# Reading the interface between a minibinder and a nucleotidyltransferase domain protein

We began with a 76-residue minibinder that laid its strands and loops against a nucleotidyltransferase domain-containing protein from a Saprospiraceae bacterium.

The starting design: DLNDKIRDVRLERIGPRTFLLTLRLDDPDARPLAAFVRVNGGRAQALHRPDPDEFRLEFRTPDGQVRSYEIDIVPI

The target: MLTRKALTNLLTGVFNELVDMGLRPDRMILFGSYAKGNIHAYSDVDLAIWNKKFIGEGLIDFELVQPVLRKFRAVNSIDFKMYPTGATAENFDPFIEEIERDGMLWVPEVNALQKVHSVSKSHFST

Folding the sequences together gives this model.
Amino acid sequence: MLTRKALTNLLTGVFNELVDMGLRPDRMILFGSYAKGNIHAYSDVDLAIWNKKFIGEGLIDFELVQPVLRKFRAVNSIDFKMYPTGATAENFDPFIEEIERDGMLWVPEVNALQKVHSVSKSHFST
Amino acid sequence: DLNDKIRDVRLERIGPRTFLLTLRLDDPDARPLAAFVRVNGGRAQALHRPDPDEFRLEFRTPDGQVRSYEIDIVPI
Repeated sequence: MLTRKALTNLLTGVFNELVDMGLRPDRMILFGSYAKGNIHAYSDVDLAIWNKKFIGEGLIDFELVQPVLRKFRAVNSIDFKMYPTGATAENFDPFIEEIERDGMLWVPEVNALQKVHSVSKSHFST
Repeated sequence: DLNDKIRDVRLERIGPRTFLLTLRLDDPDARPLAAFVRVNGGRAQALHRPDPDEFRLEFRTPDGQVRSYEIDIVPI
């Protein structure tokens, strides 16, 4: 189970390693138990990543990210969901809807997680 | 073939089109492994590993049916 600081350090390292490998994510979204705050002692770090080199065949795309999995394994197990650039819930994988709804977007410019999107709701104040 | 390490497979319907696949492994050393499933002959989807002996995936099918699922366990 990672602390919030250790999780941020891990995600920083993972993103930077993907960049160094030429797999800079167009988007990286933390989802699953760490994003929901329902963390158990052995929870994996679940990451959805989009990149133009992913073809949408998980066993093939997995070979591209294996070095990242090996490098950070001692910190925590990482599970990647790998998506071709432009993949959406409607055109590729309905699970993306849950990832976007429940997940946290990695913002590499500030090395921090933010809500994937703030759906603007007009809230009528009284 | 690392699929021989699978001790138990459980597929549960948890919604109209939503399923939970759980694999239990005989792998007491918690080796660095990845697991994938192809549902209804589709693309391979990665499972996450919440415990050393367990892989899990929550997934959906368009018609709420699972006619087949093929599992691959691979080393990292």

Every structure and change in binding here was computed from modelled interfaces, and none was measured.

On the binder's strands, Ala34, Phe36 and Val74 gathered around target Phe62, while Arg38 formed a salt bridge with target Glu57. In the neighbouring loop, binder Ala44 hydrogen-bonded through its backbone to target Glu57 and Gly58, and the chain ran on past target Asp79, Asp44 and Tyr42. All mutations were in the binder, each made on the best design so far, which we'll call the parent.

## The long loop and its neighbours

The first design was Leu47→Asp/Arg60→Leu. Leu47, in the loop, had grazed target Asp79, and Arg60, on the fourth strand, had grazed target Pro94. When introduced into this binder, the pair greatly impaired predicted binding. No reliable pose emerged, so contacts could not tell us which mutation mattered.

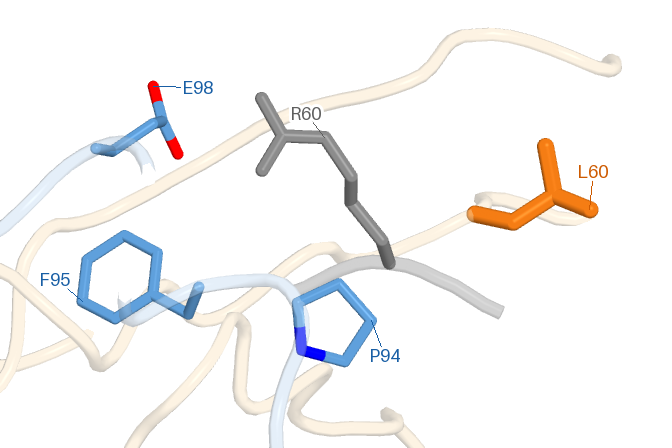
Arg60→Leu laid onto the parent's pose near target Pro94, Phe95 and Glu98, with the old side chain gray, the new one orange and target residues blue. Dashes in these pictures mark polar contacts in a single prediction; only those that persist from model to model count as bonds in the text.

Next came Ala44→Leu/Asp51→Phe, both in the loop. Ala44 had nestled against target Gly58 and Leu59, while Asp51 had only brushed target Tyr42. Introduced into the parent, these mutations produced a loss in predicted binding. The binder could not be placed with confidence. Leucine may have crowded the backbone hydrogen bonds, though it was not tested alone.

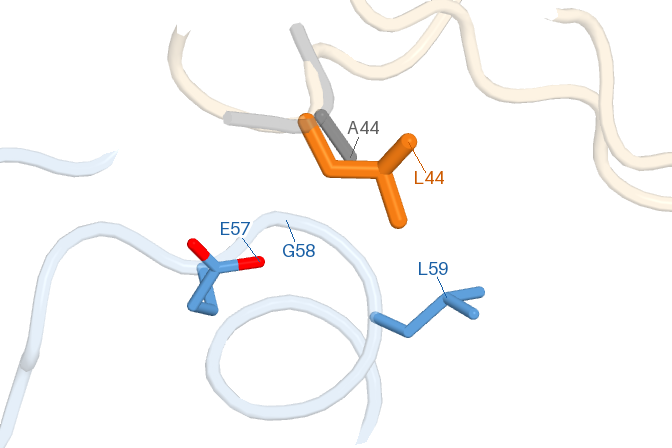
Ala44→Leu beside target Glu57, Gly58 and Leu59.

In Arg43→Gly/Pro50→Glu, the loop gave up an arginine resting on target Phe92 and a proline skimming target Tyr42 and Ser43. The computed verdict was reduced binding. Again the pose was uncertain. Adding glycine and removing proline could both have loosened the loop.

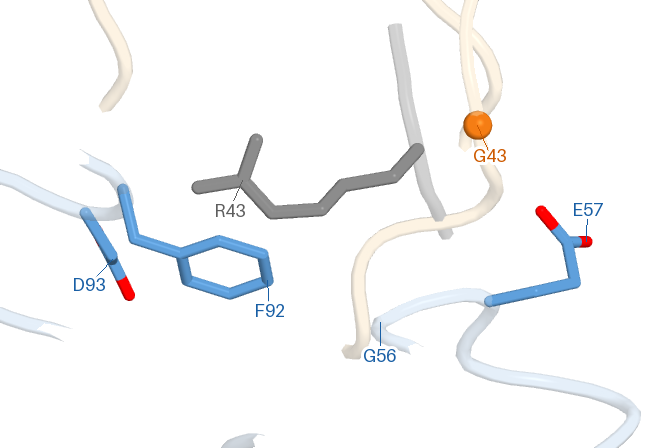
Arg43→Gly near target Gly56, Glu57, Phe92 and Asp93.

## The strands facing target Leu59 and Phe62

Pro62→Met/Asp72→Ile replaced a loop proline with no lasting target contact and a fifth-strand aspartate that just reached target Leu59. In this binder, the pair improved predicted binding, and the design became the parent.

Ile72 now packed against target Leu59, plausibly a better partner for that greasy side chain than a carboxylate, while Met62 found no steady partner. Elsewhere, binder Arg49 gained a salt bridge to target Asp44, and the binder's tail lost contacts with target Gln66 and Leu69. Neither mutation could take sole credit.

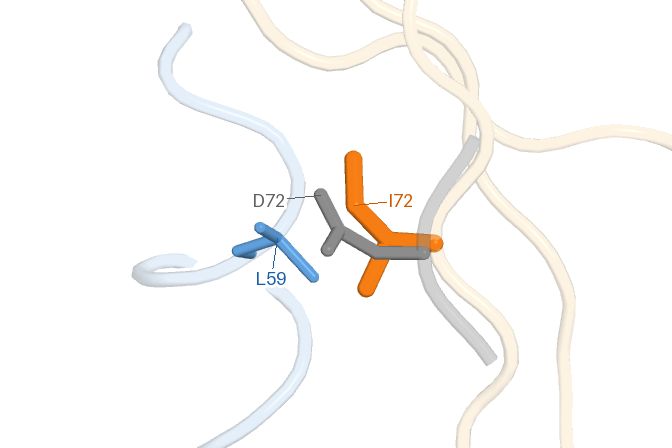
Asp72→Ile beside target Leu59.

Then came Leu33→Asp/His48→Gln. Leu33, on the third strand, had lain against target Phe62, Leu69 and Arg70, and loop residue His48 had lightly met target Asp46 and Asp79. Introduced into the parent, the pair produced no net change in modelled binding and was not kept.

Asp33 formed salt bridges with target Arg70 and Arg73 and a hydrogen bond with target Gln66, and Gln48 reached target Phe31 and Phe95. Binder Arg49, however, lost its salt bridge. Gains and losses may have cancelled.

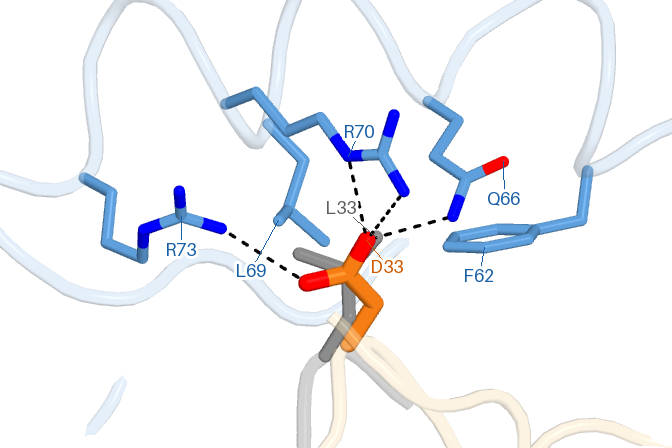
Leu33→Asp among target Phe62, Gln66, Leu69, Arg70 and Arg73.

## Around the edges of the contact

Leu47→Asp was then tried alone, at the loop position that grazed target Asp79. The predicted verdict was reduced binding. Asp47 lay against target Lys81 but also near target Asp46, the pose shifted, and binder Arg49 lost its links to target Asp44 and Asp79. Repulsion between the carboxylates was a likely cause.

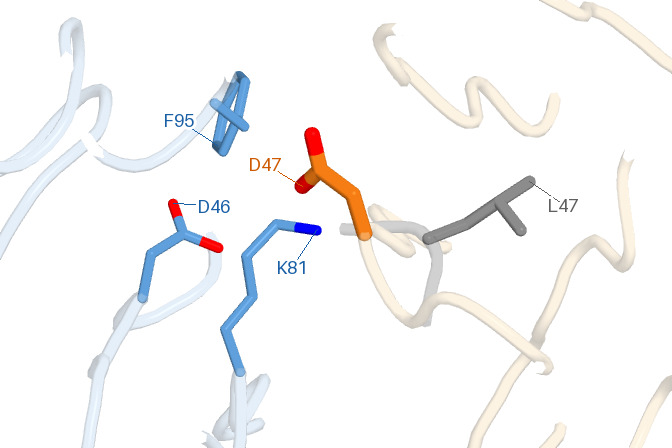
Leu47→Asp near target Asp46, Lys81 and Phe95.

Val39→Ile enlarged a third-strand residue that had no consistent contact with the target. When introduced into this binder, it had essentially no effect on predicted binding, and the parent stayed. Ile39 also remained out of contact, while the pose moved and traded some contacts for others.

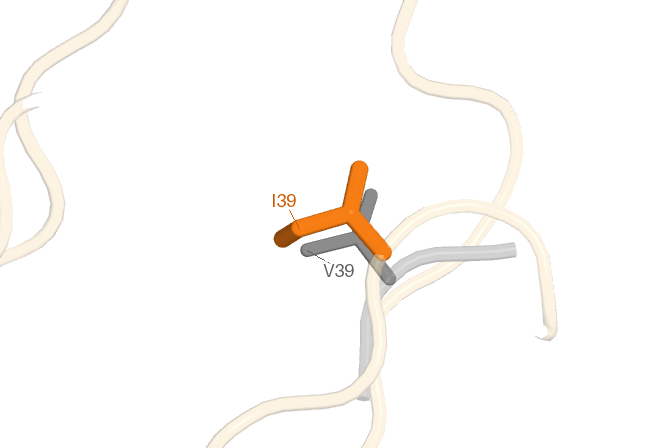
Val39→Ile, with no target residue near enough to draw.

In Pro52→Leu/Arg60→Gln, the loop proline had rested on target Tyr42 and the strand arginine on target Pro94. Placed in the parent, the mutations produced no net change in computed binding and were set aside. Both replacements kept the same partners, suggesting that in this pose neither contact demanded its original side chain.

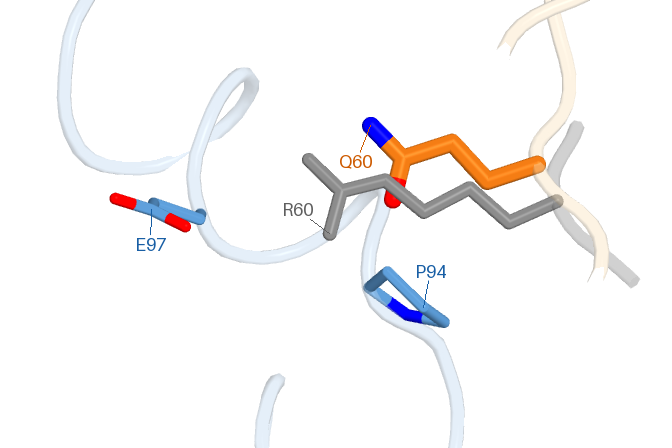
Arg60→Gln near target Pro94 and Glu97.

## The backbone contact at target Glu57 and Gly58

Ala34→Ile/Ala44→Tyr enlarged two alanines, one on the third strand against target Phe62 and the other hydrogen-bonded to target Glu57 and Gly58. The verdict was sharply reduced binding in the prediction. No dependable pose remained, and crowding at either site could have been responsible.

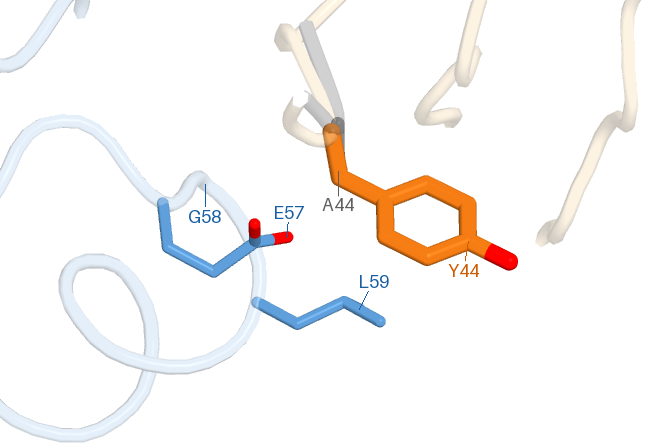
Ala44→Tyr beside target Glu57, Gly58 and Leu59.

Arg38→Lys/Ala44→Arg changed two partners of target Glu57, the strand's salt-bridging arginine and the loop's alanine. When introduced into this binder, the pair impaired predicted binding. Lys38 made no steady contact, while Arg44 kept the backbone hydrogen bonds and took over the salt bridge. Binder Arg49 also let go of target Asp44. A flexible side chain could apparently fit at position 44, but the relocated bridge seemed not to repay the losses.

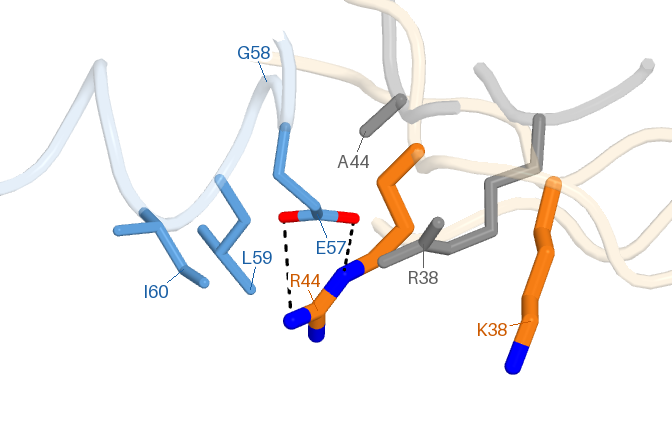
Ala44→Arg/Arg38→Lys near target Glu57, Gly58, Leu59 and Ile60.

Ala44→Tyr by itself replaced the methyl group lying against target Gly58 and Leu59. Introduced into the parent, it produced a large loss in predicted binding. The pose was unresolved, with no second mutation to share the blame. Most likely, the rigid ring could not fit where the two backbones met.

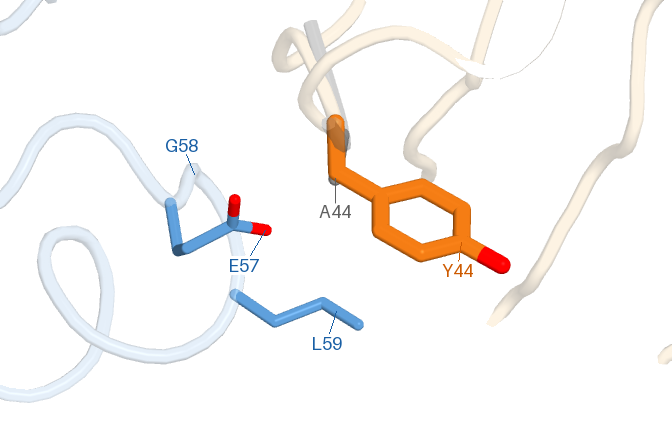
Ala44→Tyr with target Glu57, Gly58 and Leu59.

## The fourth strand and its surroundings

Phe55→Asn altered a loop residue just before the fourth strand, one with no persistent target contact. The computed verdict was greatly improved binding, and this design became the parent.

Asn55 made no steady contact either, but the pose shifted. Binder Arg17 came to rest on target Pro94 and binder His48 on target Phe31 and Phe95, while Arg49 gave up some of its contacts. Asparagine often suits turns and may have reshaped the loop, but the contacts did not reveal how the effect was transmitted.

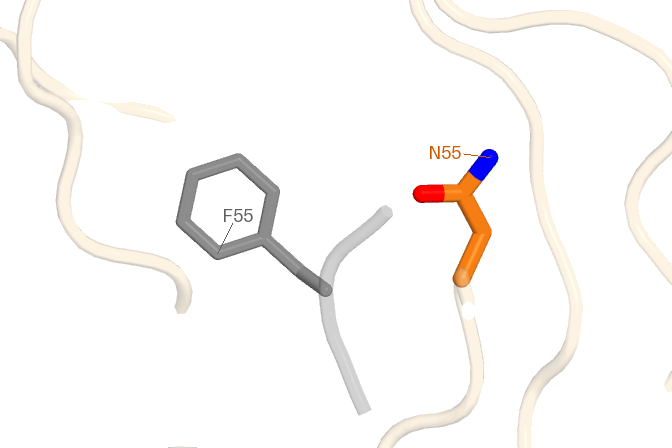
Phe55→Asn, with the old binder laid onto the new pose and no target residue near enough to draw.

Next was Arg60→Phe/Ile76→Phe. Arg60 now lay across target Pro94 and Phe95 and paired with target Glu98, while the terminal Ile76 touched target Leu69 and hydrogen-bonded through its backbone to target Arg70. In this binder, the mutations impaired predicted binding.

Phe60 kept the packing without the salt bridge. Phe76 spread over target Phe62, Gln66 and Leu69, its backbone bond moving to target Arg73, and binder Pro75 lost its hydrogen bond to target Gln66. The extra packing perhaps failed to replace those polar interactions.

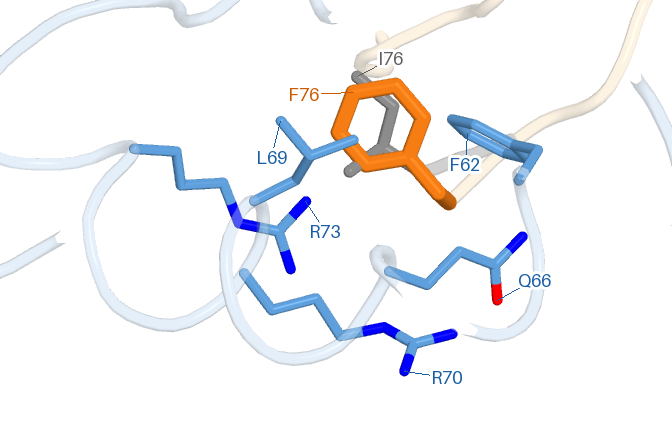
Ile76→Phe among target Phe62, Gln66, Leu69, Arg70 and Arg73.

Phe36→Leu/Arg60→Val changed that same arginine, along with the third-strand ring covering target Gly58, Leu59 and Phe62. Introduced into the parent, the pair produced a large loss in modelled binding. Leu36 no longer reached target Phe62, Val60 could not pair with target Glu98, and binder Arg17, Ala46 and His48 also lost contacts. Either shortened side chain could have contributed.

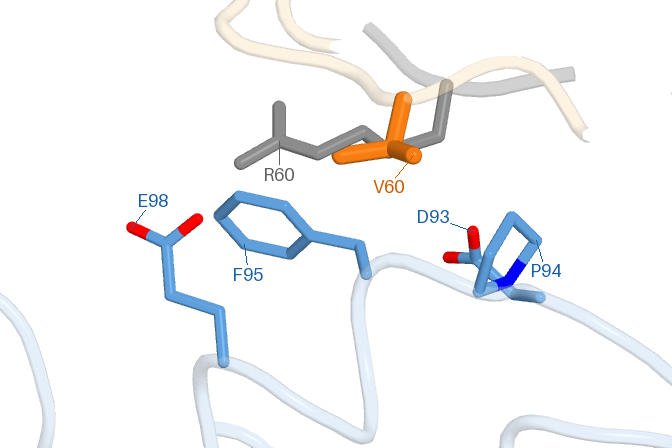
Arg60→Val near target Asp93, Pro94, Phe95 and Glu98.

## The loop beside target Lys81 and Phe31

Ala46→Ser added a hydroxyl to a loop residue whose backbone hydrogen-bonded to target Lys81. The predicted verdict was unchanged binding, so alanine stayed. Serine made the same bond, presumably because it depended on the backbone alone.

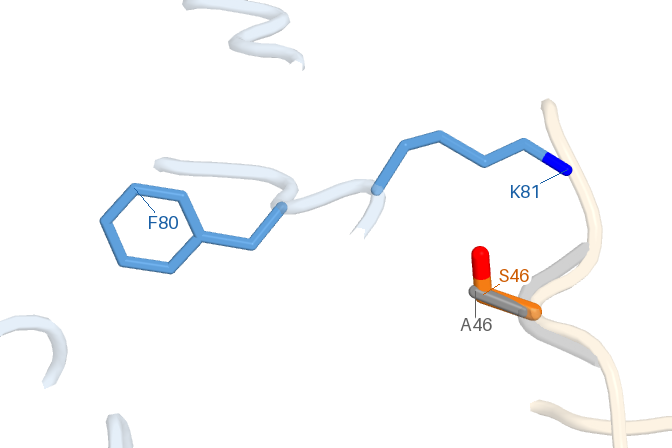
Ala46→Ser beside target Phe80 and Lys81.

Ala46→Ser/Glu54→Pro repeated that mutation beside target Lys81 and replaced a loop glutamate with no regular target partner. When introduced into this binder, the pair had no appreciable effect on predicted binding and was not kept. The backbone bond survived and Pro54 stayed out of contact, so the loop seemed to tolerate both.

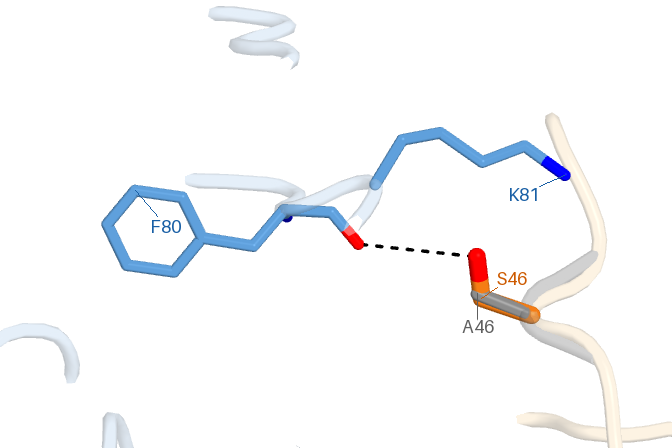
Ala46→Ser with target Phe80 and Lys81.

In His48→Asn/Val74→Gln, the loop histidine had leaned on target Phe31 and Phe95, and the fifth-strand valine on target Phe62. Introduced into the parent, the mutations produced a loss in computed binding. Asn48 only brushed target Asp46 and Asp79, and Gln74 turned to target Leu59. Leaving the aromatic partners probably mattered, though the two effects were not separated.

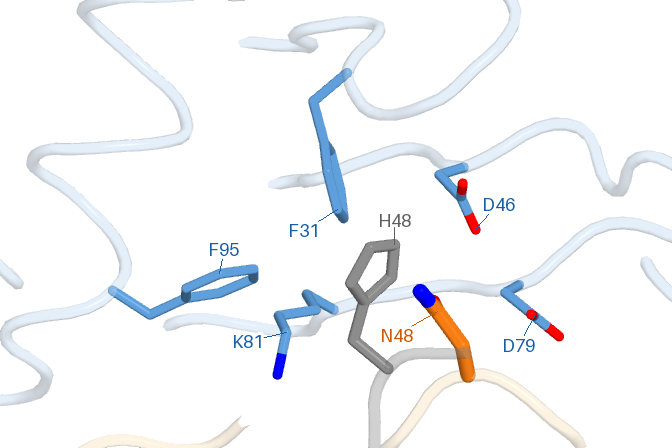
His48→Asn near target Phe31, Asp46, Asp79, Lys81 and Phe95.

## The interface as a whole

The best design overall carried Phe55→Asn/Pro62→Met/Asp72→Ile. Its predicted binding was far better than the start's, and its interface was modelled with confidence. Binder Met62, at first without a partner, now lay along the target loop from Glu90 to Asp93 and against target Pro94.

The final design: DLNDKIRDVRLERIGPRTFLLTLRLDDPDARPLAAFVRVNGGRAQALHRPDPDENRLEFRTMDGQVRSYEIIIVPI

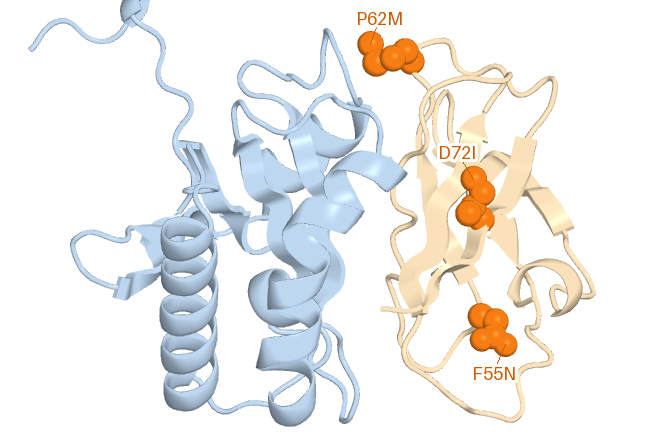
The final complex, with the target pale blue, the binder pale orange and the side chains that differ from the start as orange spheres.

So what did this target want? The predictions favored nonpolar cover for target Leu59 and Phe62, supplied by binder Ala34, Phe36, Ile72 and Val74. They favored a small residue at binder position 44, where the backbones met, and accepted alanine or serine at 46. Binder His48 offered a ring to target Phe31 and Phe95, and binder arginines 38, 49 and 60 paired with target Glu57, Asp44 and Glu98, respectively. Many of these preferences rested on paired mutations or on contacts alone.

The clearest things the predictions disfavored were a bulky ring at binder position 44 and a negative charge at 47, next to target Asp46. They also strongly preferred asparagine to phenylalanine at binder position 55, so the loop residues behind the interface deserved attention along with those touching the target.